Side-chain replacements in a minibinder against a DnaB-like N-terminal domain

The target, a DNA helicase DnaB-like N-terminal domain-containing protein from an Acidobacteriota bacterium: MDEAERHLSTAEMERSLLAALCASALDPQTHAEILERLAVHTYANPDHKVIFGALLKMPRASAQHIRETLSARLTLLGFPDIDVEPIFELAPPSPERIRTLLHQLSR

The starting binder, a 66-residue design with three helices: MSLKEYFEREAEELFRIGKERLKRHPEKLREYIEMYGLTEEEFFEIMRREFIAGARRKLRIVRRRA

In silico complex, binder last:
């Protein structure tokens, strides 16, 4: 898979929005819009659905705290084999990028 | 089907999947049961309740925007 110039798959868009949630630097309105979209989204990657569910139960904490606890949280939910590194390897998207991703997923 | 029913069914399905996947890792299942001082039955009941709570949380998120 190449760089940012290529068209993103649905799973890649999911991953980028999950990375945004993990960064915890979002204004409240943008955060709520991501939660609302991802709550009703039909996931291309089923592991992303489970990660989203785990994030819903974590108060907005620092990116470091989320990184330290997410894998353990997923294990307690019955998914010890989900690898969270791909979420944290991705630079969180800018607010403008988030708006584009939300629009694309709503189509 | 109603949105409530949709999220509840989703939670039930995720629980069944998570239970099956964790049983493929019996060493991890045993480790967590011992860590929390639970029986296996108690652990899976807590897991099921967590998915159901997640479904209710999703419903609240969506209904606020309705």
């Amino acid at each position: 898979m190449d760089e940012a110039e290529r068209h993103l798959s649905t799973a890649e868009m999911e991953r980028s929005l999950l990375a945004a949630l993990c960064a915890s630097a979002l204004d409240p309105q943008t955060h709520a819009e991501i939660l609302e979209r991802l709550a009703v989204h039909t996931y291309a990657n089923p592991d992303h659905k489970v990660i989203f569910g785990a994030l819903l139960k974590m108060p907005r904490a620092s990116a470091q705290h989320i990184r330290e606890t997410l894998s353990a949280r997923l294990t307690l939910l019955g998914f010890p084999d989900i690898d969270v590194e791909p979420i944290f390897e991705l630079a969180p998207p800018s607010p403008e990028r988030i708006r584009t991703l939300l629009h694309q997923l709503s189509r | 089907m109603s949105l409530k029913e949709y999220f509840e069914r989703e939670a039930e399905e995720l629980f069944r999947i998570g239970k099956e996947r964790l049983k493929r890792h019996p060493e991890k299942l045993r480790e967590y049961i011992e860590m929390y001082g639970l029986t296996e039955e108690e652990f899976f009941e807590i897991m099921r309740r967590e998915f159901i709570a997640g479904a209710r949380r999703k419903l609240r998120i969506v209904r606020r925007r309705a």

The site ran across the target's helical residues from L35 to L77 and into the loop from G78 to I82. It mixed nonpolar side chains such as L56, L76, L77 and F79 with charged ones such as E36, D47, K49, K57, R73 and D81. The binder's first helix faced A39, K49 and the loop, its second lay by T75 and P80, and its third stretched from L76 to E36. All structures and binding effects described here were computed, and none was measured in a laboratory. Each trial modified the incumbent, the best design up to that point, and replacement positions always refer to the binder.

Trial 1 replaced R with I at position 57 and was predicted to be beneficial. In the third helix, both the old arginine and the new isoleucine rested against the target's L56, so the contacts alone did not explain the gain. A compact hydrocarbon may suit a leucine neighbor better than a long, charged side chain. This design became the incumbent.

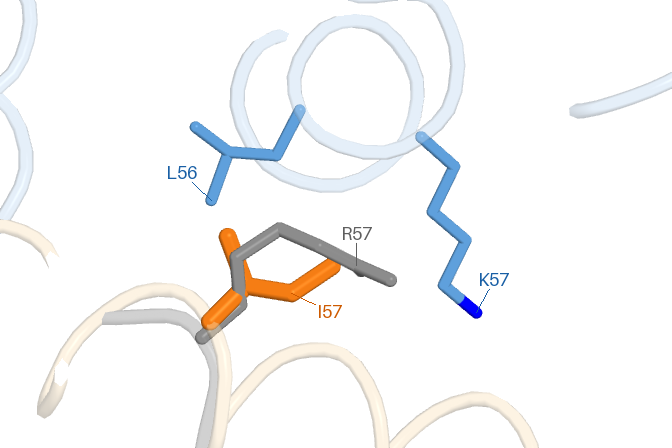
R to I at position 57 near the target's L56 and K57, with the old side chain gray, the new one orange and target residues blue. In every panel, a dashed line is a polar contact in that particular model; the description keeps to bonds found in a majority of the models.

Trial 2, G to I at position 54, was predicted to boost binding greatly. The glycine, also in the third helix, had only grazed the target's L56 and K57, whereas isoleucine settled against G53, K57 and L77. Nearby, the binder's E50 gained contact with the target's L76, and its F51 left the target's F79. Isoleucine probably filled space that glycine had left empty, and it was carried forward alongside I57.

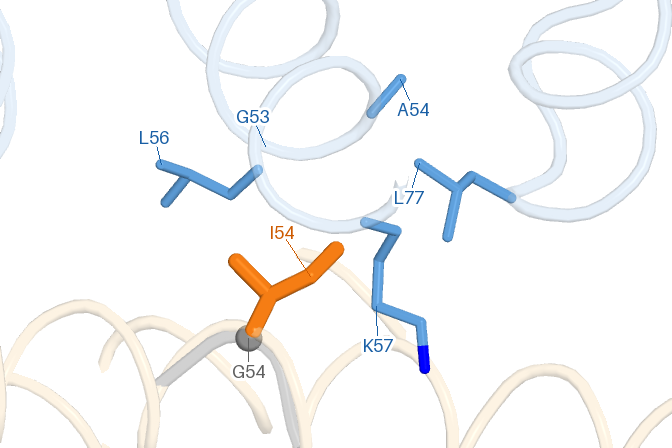
G to I at position 54, with the target's G53, A54, L56, K57 and L77.

Trial 3 combined I to F at position 17 with K to R at position 58, and scored far below the incumbent. In the first helix, I17 had leaned on the target's F79, which phenylalanine hardly reached. In the third, K58 had lain along the target's A39, F52 and L56; arginine added a hydrogen bond to the A39 backbone but lost F52. Either loosened aromatic contact could have mattered, and the pair was discarded.

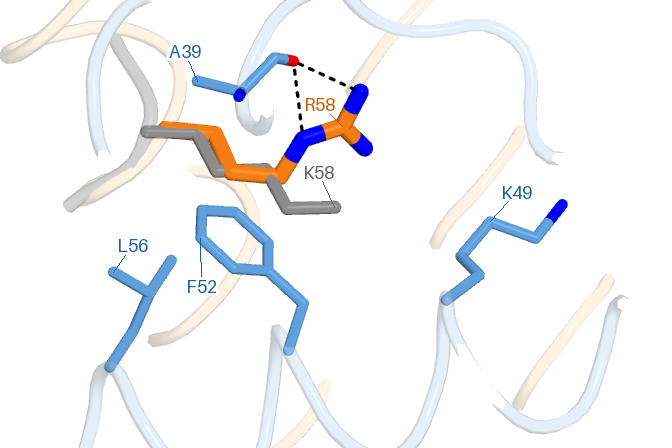
K to R at position 58, with the target's A39, K49, F52 and L56.

In trial 4, E to R at position 10, the predicted effect was strongly negative. This first-helix glutamate had lain against the target's K49 and formed a salt bridge with it. Arginine put a positive charge beside that lysine, and the binder's F7 also lost contact with the target's A39. Turning an attraction into a repulsion was the likely cause.

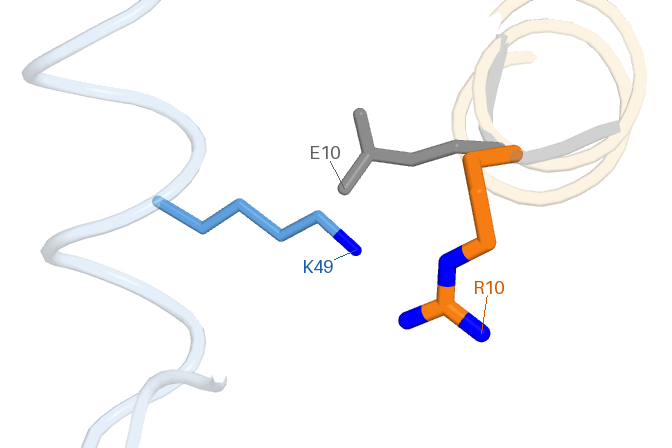
E to R at position 10, beside the target's K49.

Trial 5 changed I to D at position 54 and was predicted to diminish binding sharply. Aspartate touched the target's G53 and L56 but gave up the isoleucine's contacts with K57 and L77, and it made no salt bridge with that lysine. A carboxylate is costly to shield from water, which may be why it fitted this largely nonpolar spot so poorly.

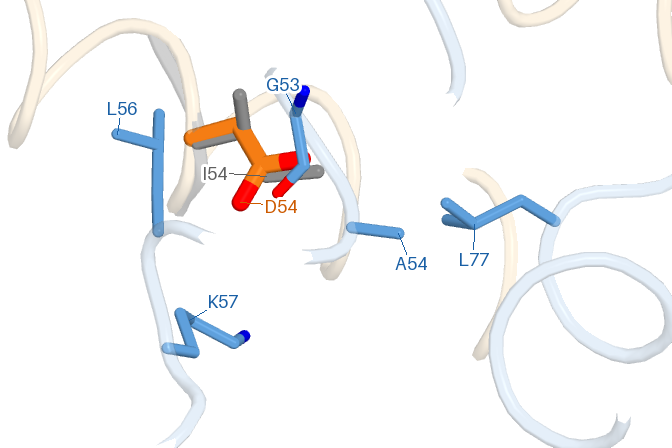
I to D at position 54, among the target's G53, A54, L56, K57 and L77.

Trial 6 paired F to Y at position 7 with F to V at position 51, and was predicted to be neutral. In the first helix, tyrosine traded the phenylalanine's nonpolar contact with the target's A39 for a hydrogen bond to its backbone. In the third, the smaller valine only brushed the target's L77, where F51 had rested. Both replacements may have been mild, or one may have offset the other. The incumbent stayed.

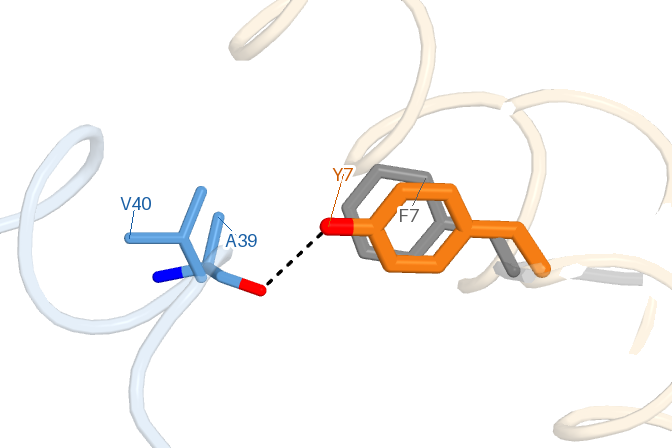
F to Y at position 7, near the target's A39 and V40.

Trial 7, Y to F at position 32, scored about level with the incumbent. This second-helix ring sat against the target's T75 with or without its hydroxyl, suggesting that the hydroxyl contributed little. The tyrosine was retained.

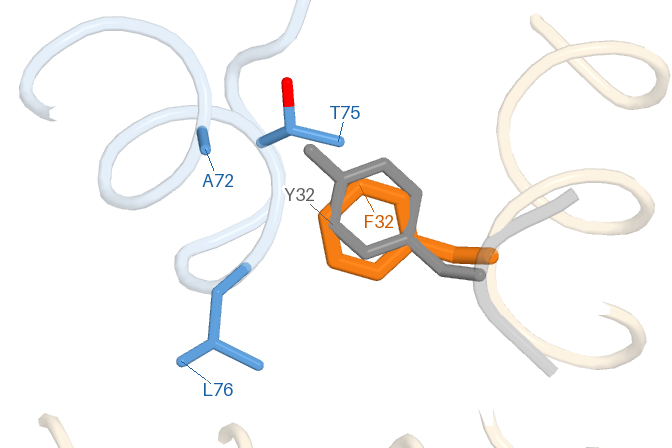
Y to F at position 32, with the target's A72, T75 and L76.

Trial 8 introduced I to Y at position 54 and R to Y at position 65, a pair predicted to be strongly deleterious. Y54 kept the isoleucine's target partners and added A54, while Y65, just past the third helix, still touched the target's E36 but could not keep the arginine's salt bridge. Elsewhere, the binder's R21 lost its salt bridge to the target's D47, and its E50 and I61 left L76 and L56, respectively. Such scattered losses suggested that a bulky ring had shifted the binder.

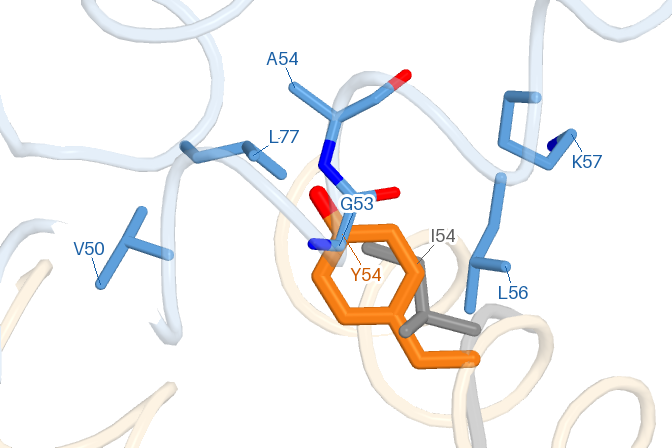
I to Y at position 54, with the target's G53, A54, L56, K57 and L77.

Trial 9 made the R to Y replacement at position 65 alone, and the predicted effect was negligible. The salt bridge to the target's E36 disappeared, and tyrosine found no lasting partner. That bridge therefore seemed dispensable, which pointed to Y54 as the main trouble in trial 8. Position 54 apparently needed a good fit as well as nonpolar bulk. The incumbent was unchanged.

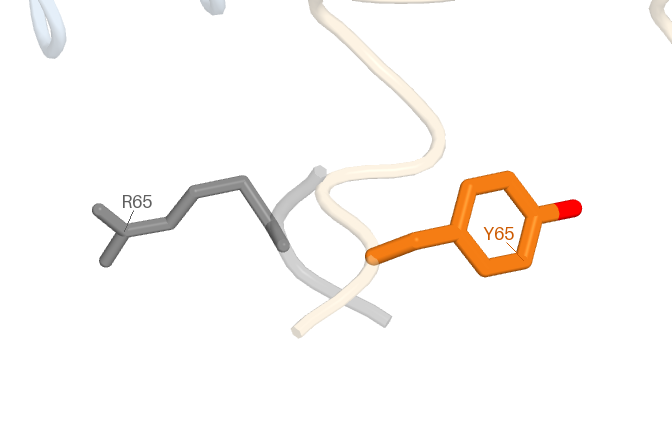
R to Y at position 65, with the old binder overlaid on the new pose and no target residue near enough to draw.

Trial 10, E to W at both position 10 and position 50, scored far below the incumbent. E10 had paired with the target's K49, while E50, in the third helix, had bridged to K57 and R73 and touched L76. With the tryptophans, the binder could not be placed reliably, so no new contacts could be read. Removing both acids from a basic neighborhood was a plausible cause, as was the added bulk, but neither position could be singled out.

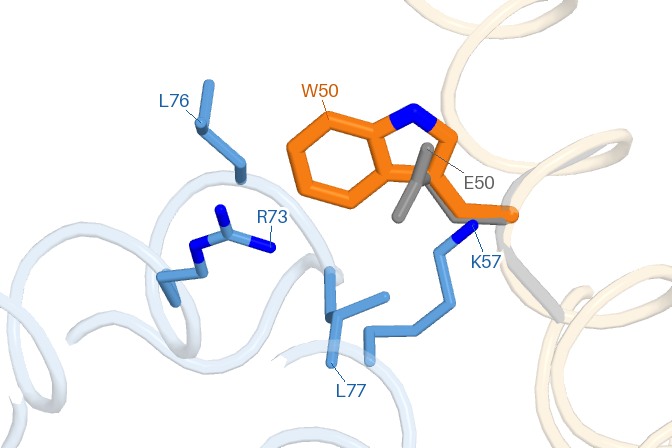
E to W at position 50, with the target's K57, R73, L76 and L77.

Trial 11 combined F to S at position 7 with Y to F at position 32, and was predicted to diminish binding. Serine failed to hold the contact that F7 had made with the target's A39, while F32 kept T75 and added the target's A72 and L76. Because F32 alone had been neutral, the serine was the likelier cause. Read with the tyrosine of trial 6, this suggested that position 7 needed a side chain large enough to reach A39.

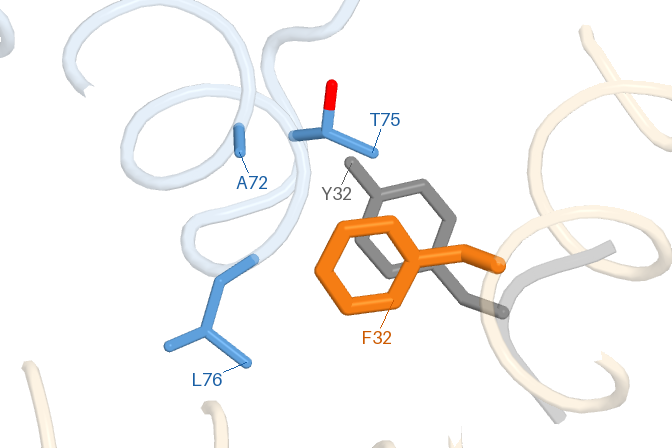
Y to F at position 32, beside the target's A72, T75 and L76.

For trial 12, E to M at position 10 with M to E at position 47, the predicted effect was strongly negative. M10 still lay against the target's K49 but offered no salt bridge. In the third helix, M47 had covered the target's L76, L77 and G78; glutamate kept L77 and hydrogen-bonded to the G78 backbone, but L76 lost contact with it and with the binder's F43 and E50. The missing salt bridge fitted the earlier results at position 10, although a charge beside the leucines could also have been costly.

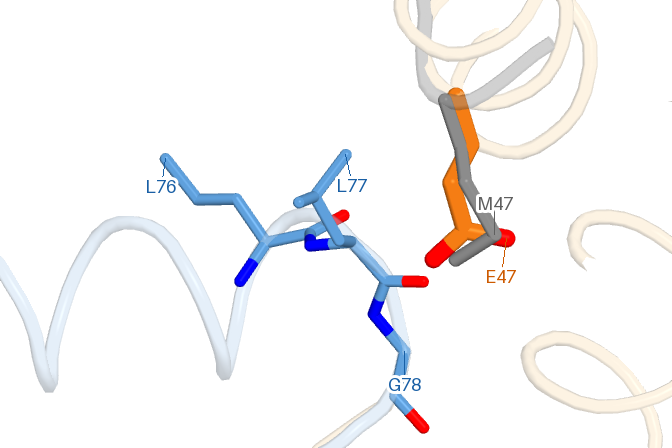
M to E at position 47, with the target's L76, L77 and G78.

Trial 13 took I to F at position 17 together with R to E at position 21, and was predicted to be deleterious. This time F17 did sit against the target's F79, as isoleucine had. R21, a turn further along the first helix, had touched F79 and formed salt bridges with the target's D47 and D81, whereas glutamate merely skimmed G78. An acid seemed a poor match for those aspartates, though neither replacement was tested alone.

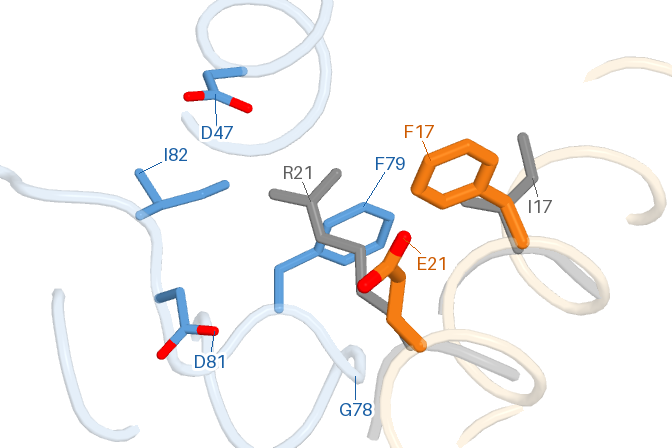
R to E at position 21 and I to F at position 17, with the target's D47, G78, F79, D81 and I82.

Trial 14, I to L at position 17, was predicted to be neutral. Leucine made only glancing contact with the target's F79, while the binder's R21 drew closer to the target's D81. A snug fit between position 17 and F79 did not appear essential, and the isoleucine stayed.

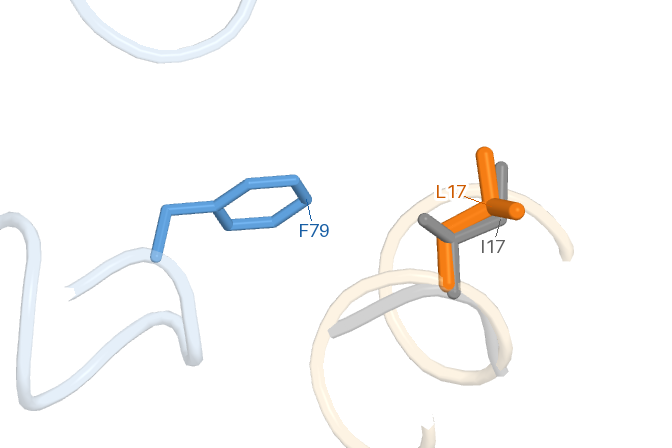
I to L at position 17, next to the target's F79.

Trial 15 joined K to V at position 28 with I to L at position 61, and scored roughly the same as the incumbent. In the second helix, K28 had rested on the target's P80, while valine came only lightly against P80 and T75. Near the end of the third, leucine kept the target's L35 but lost E36 and L56. The salt bridge from the binder's R21 to the target's D47 also went. These contacts seemed to have some slack, but the pair was not adopted.

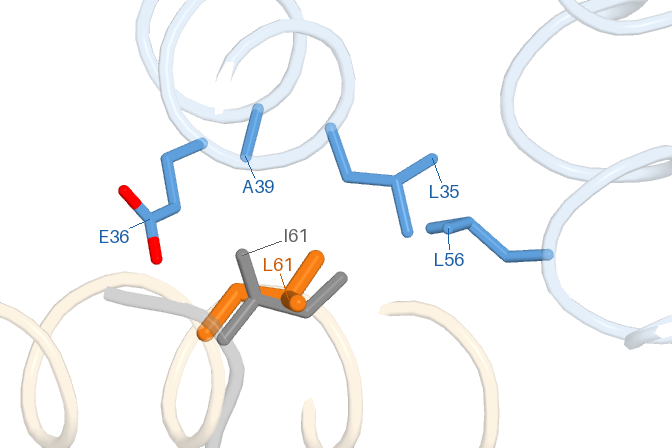
I to L at position 61, with the target's L35, E36, A39 and L56.

In trial 16, R to E at position 65, the predicted effect was again negligible. Glutamate held no persistent contact with the target, and the binder's neighboring R64 took over the salt bridge to the target's E36. That exchange may have cushioned the charge reversal, although trial 9 had already suggested that the bridge mattered little. R65 remained.

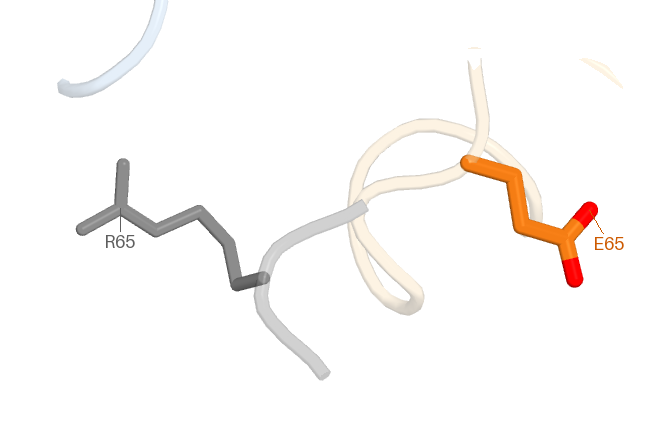
R to E at position 65, with the old binder superposed on the new pose and no target residue close enough to show.

Trial 17 combined M to S at position 47 with F to H at position 51, and was predicted to boost binding. Serine gave up the methionine's contacts with the target's L77 and G78 but stayed against L76 and hydrogen-bonded to its backbone. Histidine kept the phenylalanine's contact with L77 and added a hydrogen bond to that backbone. The binder's H25, Y32 and V62 also gained contacts with the target's D81, L76 and V40, respectively. Backbone carbonyls at the end of a helix often lack partners, so uncharged donors may have suited this spot. The two replacements shared the credit, and both were kept.

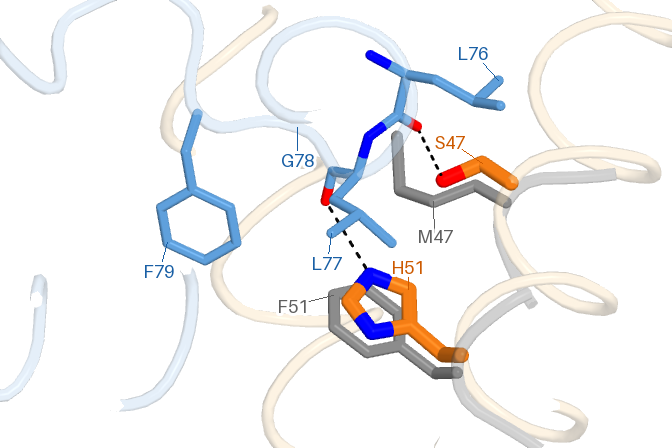
M to S at position 47 and F to H at position 51, with the target's L76, L77, G78 and F79.

That design, carrying S47, H51, I54 and I57, was the best overall. It scored far above the starting binder, and its interface was predicted with confidence.

The final sequence: MSLKEYFEREAEELFRIGKERLKRHPEKLREYIEMYGLTEEEFFEISRREHIAIARIKLRIVRRRA

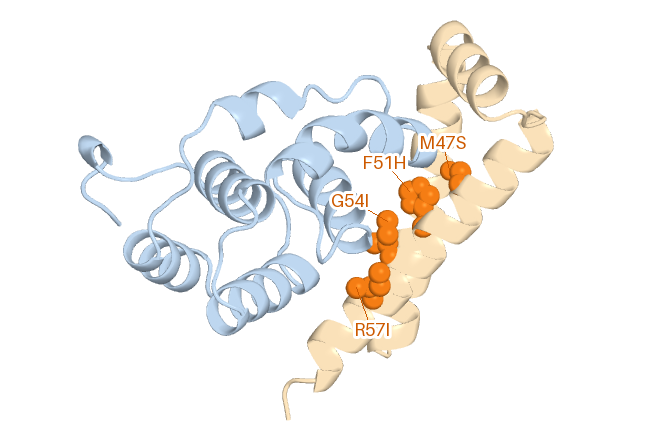
The whole final complex, with the target pale blue, the binder pale orange and the side chains that differ from the start as orange spheres.

For this target, the predictions favored a closely fitted third helix. Binder position 54 gave the largest gain, with a medium-sized nonpolar side chain against the target's G53, K57 and L77; glycine, aspartate and probably tyrosine were much poorer. Isoleucine was preferred to arginine at position 57, beside the target's L56. Serine at 47 and histidine at 51 were favored as a pair, hydrogen-bonding to the target's L76 and L77 backbone while staying against those leucines. A new backbone hydrogen bond was no guarantee, since designs carrying R58 or E47 made one and still scored far lower.

Around that core, the predictions favored an acid at binder position 10 facing the target's K49, where a positive charge was the clearest thing to avoid. On the weaker evidence of paired replacements, they also favored keeping an aromatic ring at 7 by the target's A39, arginine at 21 by D47 and D81, glutamate at 50 by K57 and R73, and lysine at 58 along A39, F52 and L56. Leucine at 17, phenylalanine at 32, valine at 28 with leucine at 61, and tyrosine or glutamate at 65 were all predicted to be tolerated without offering any gain.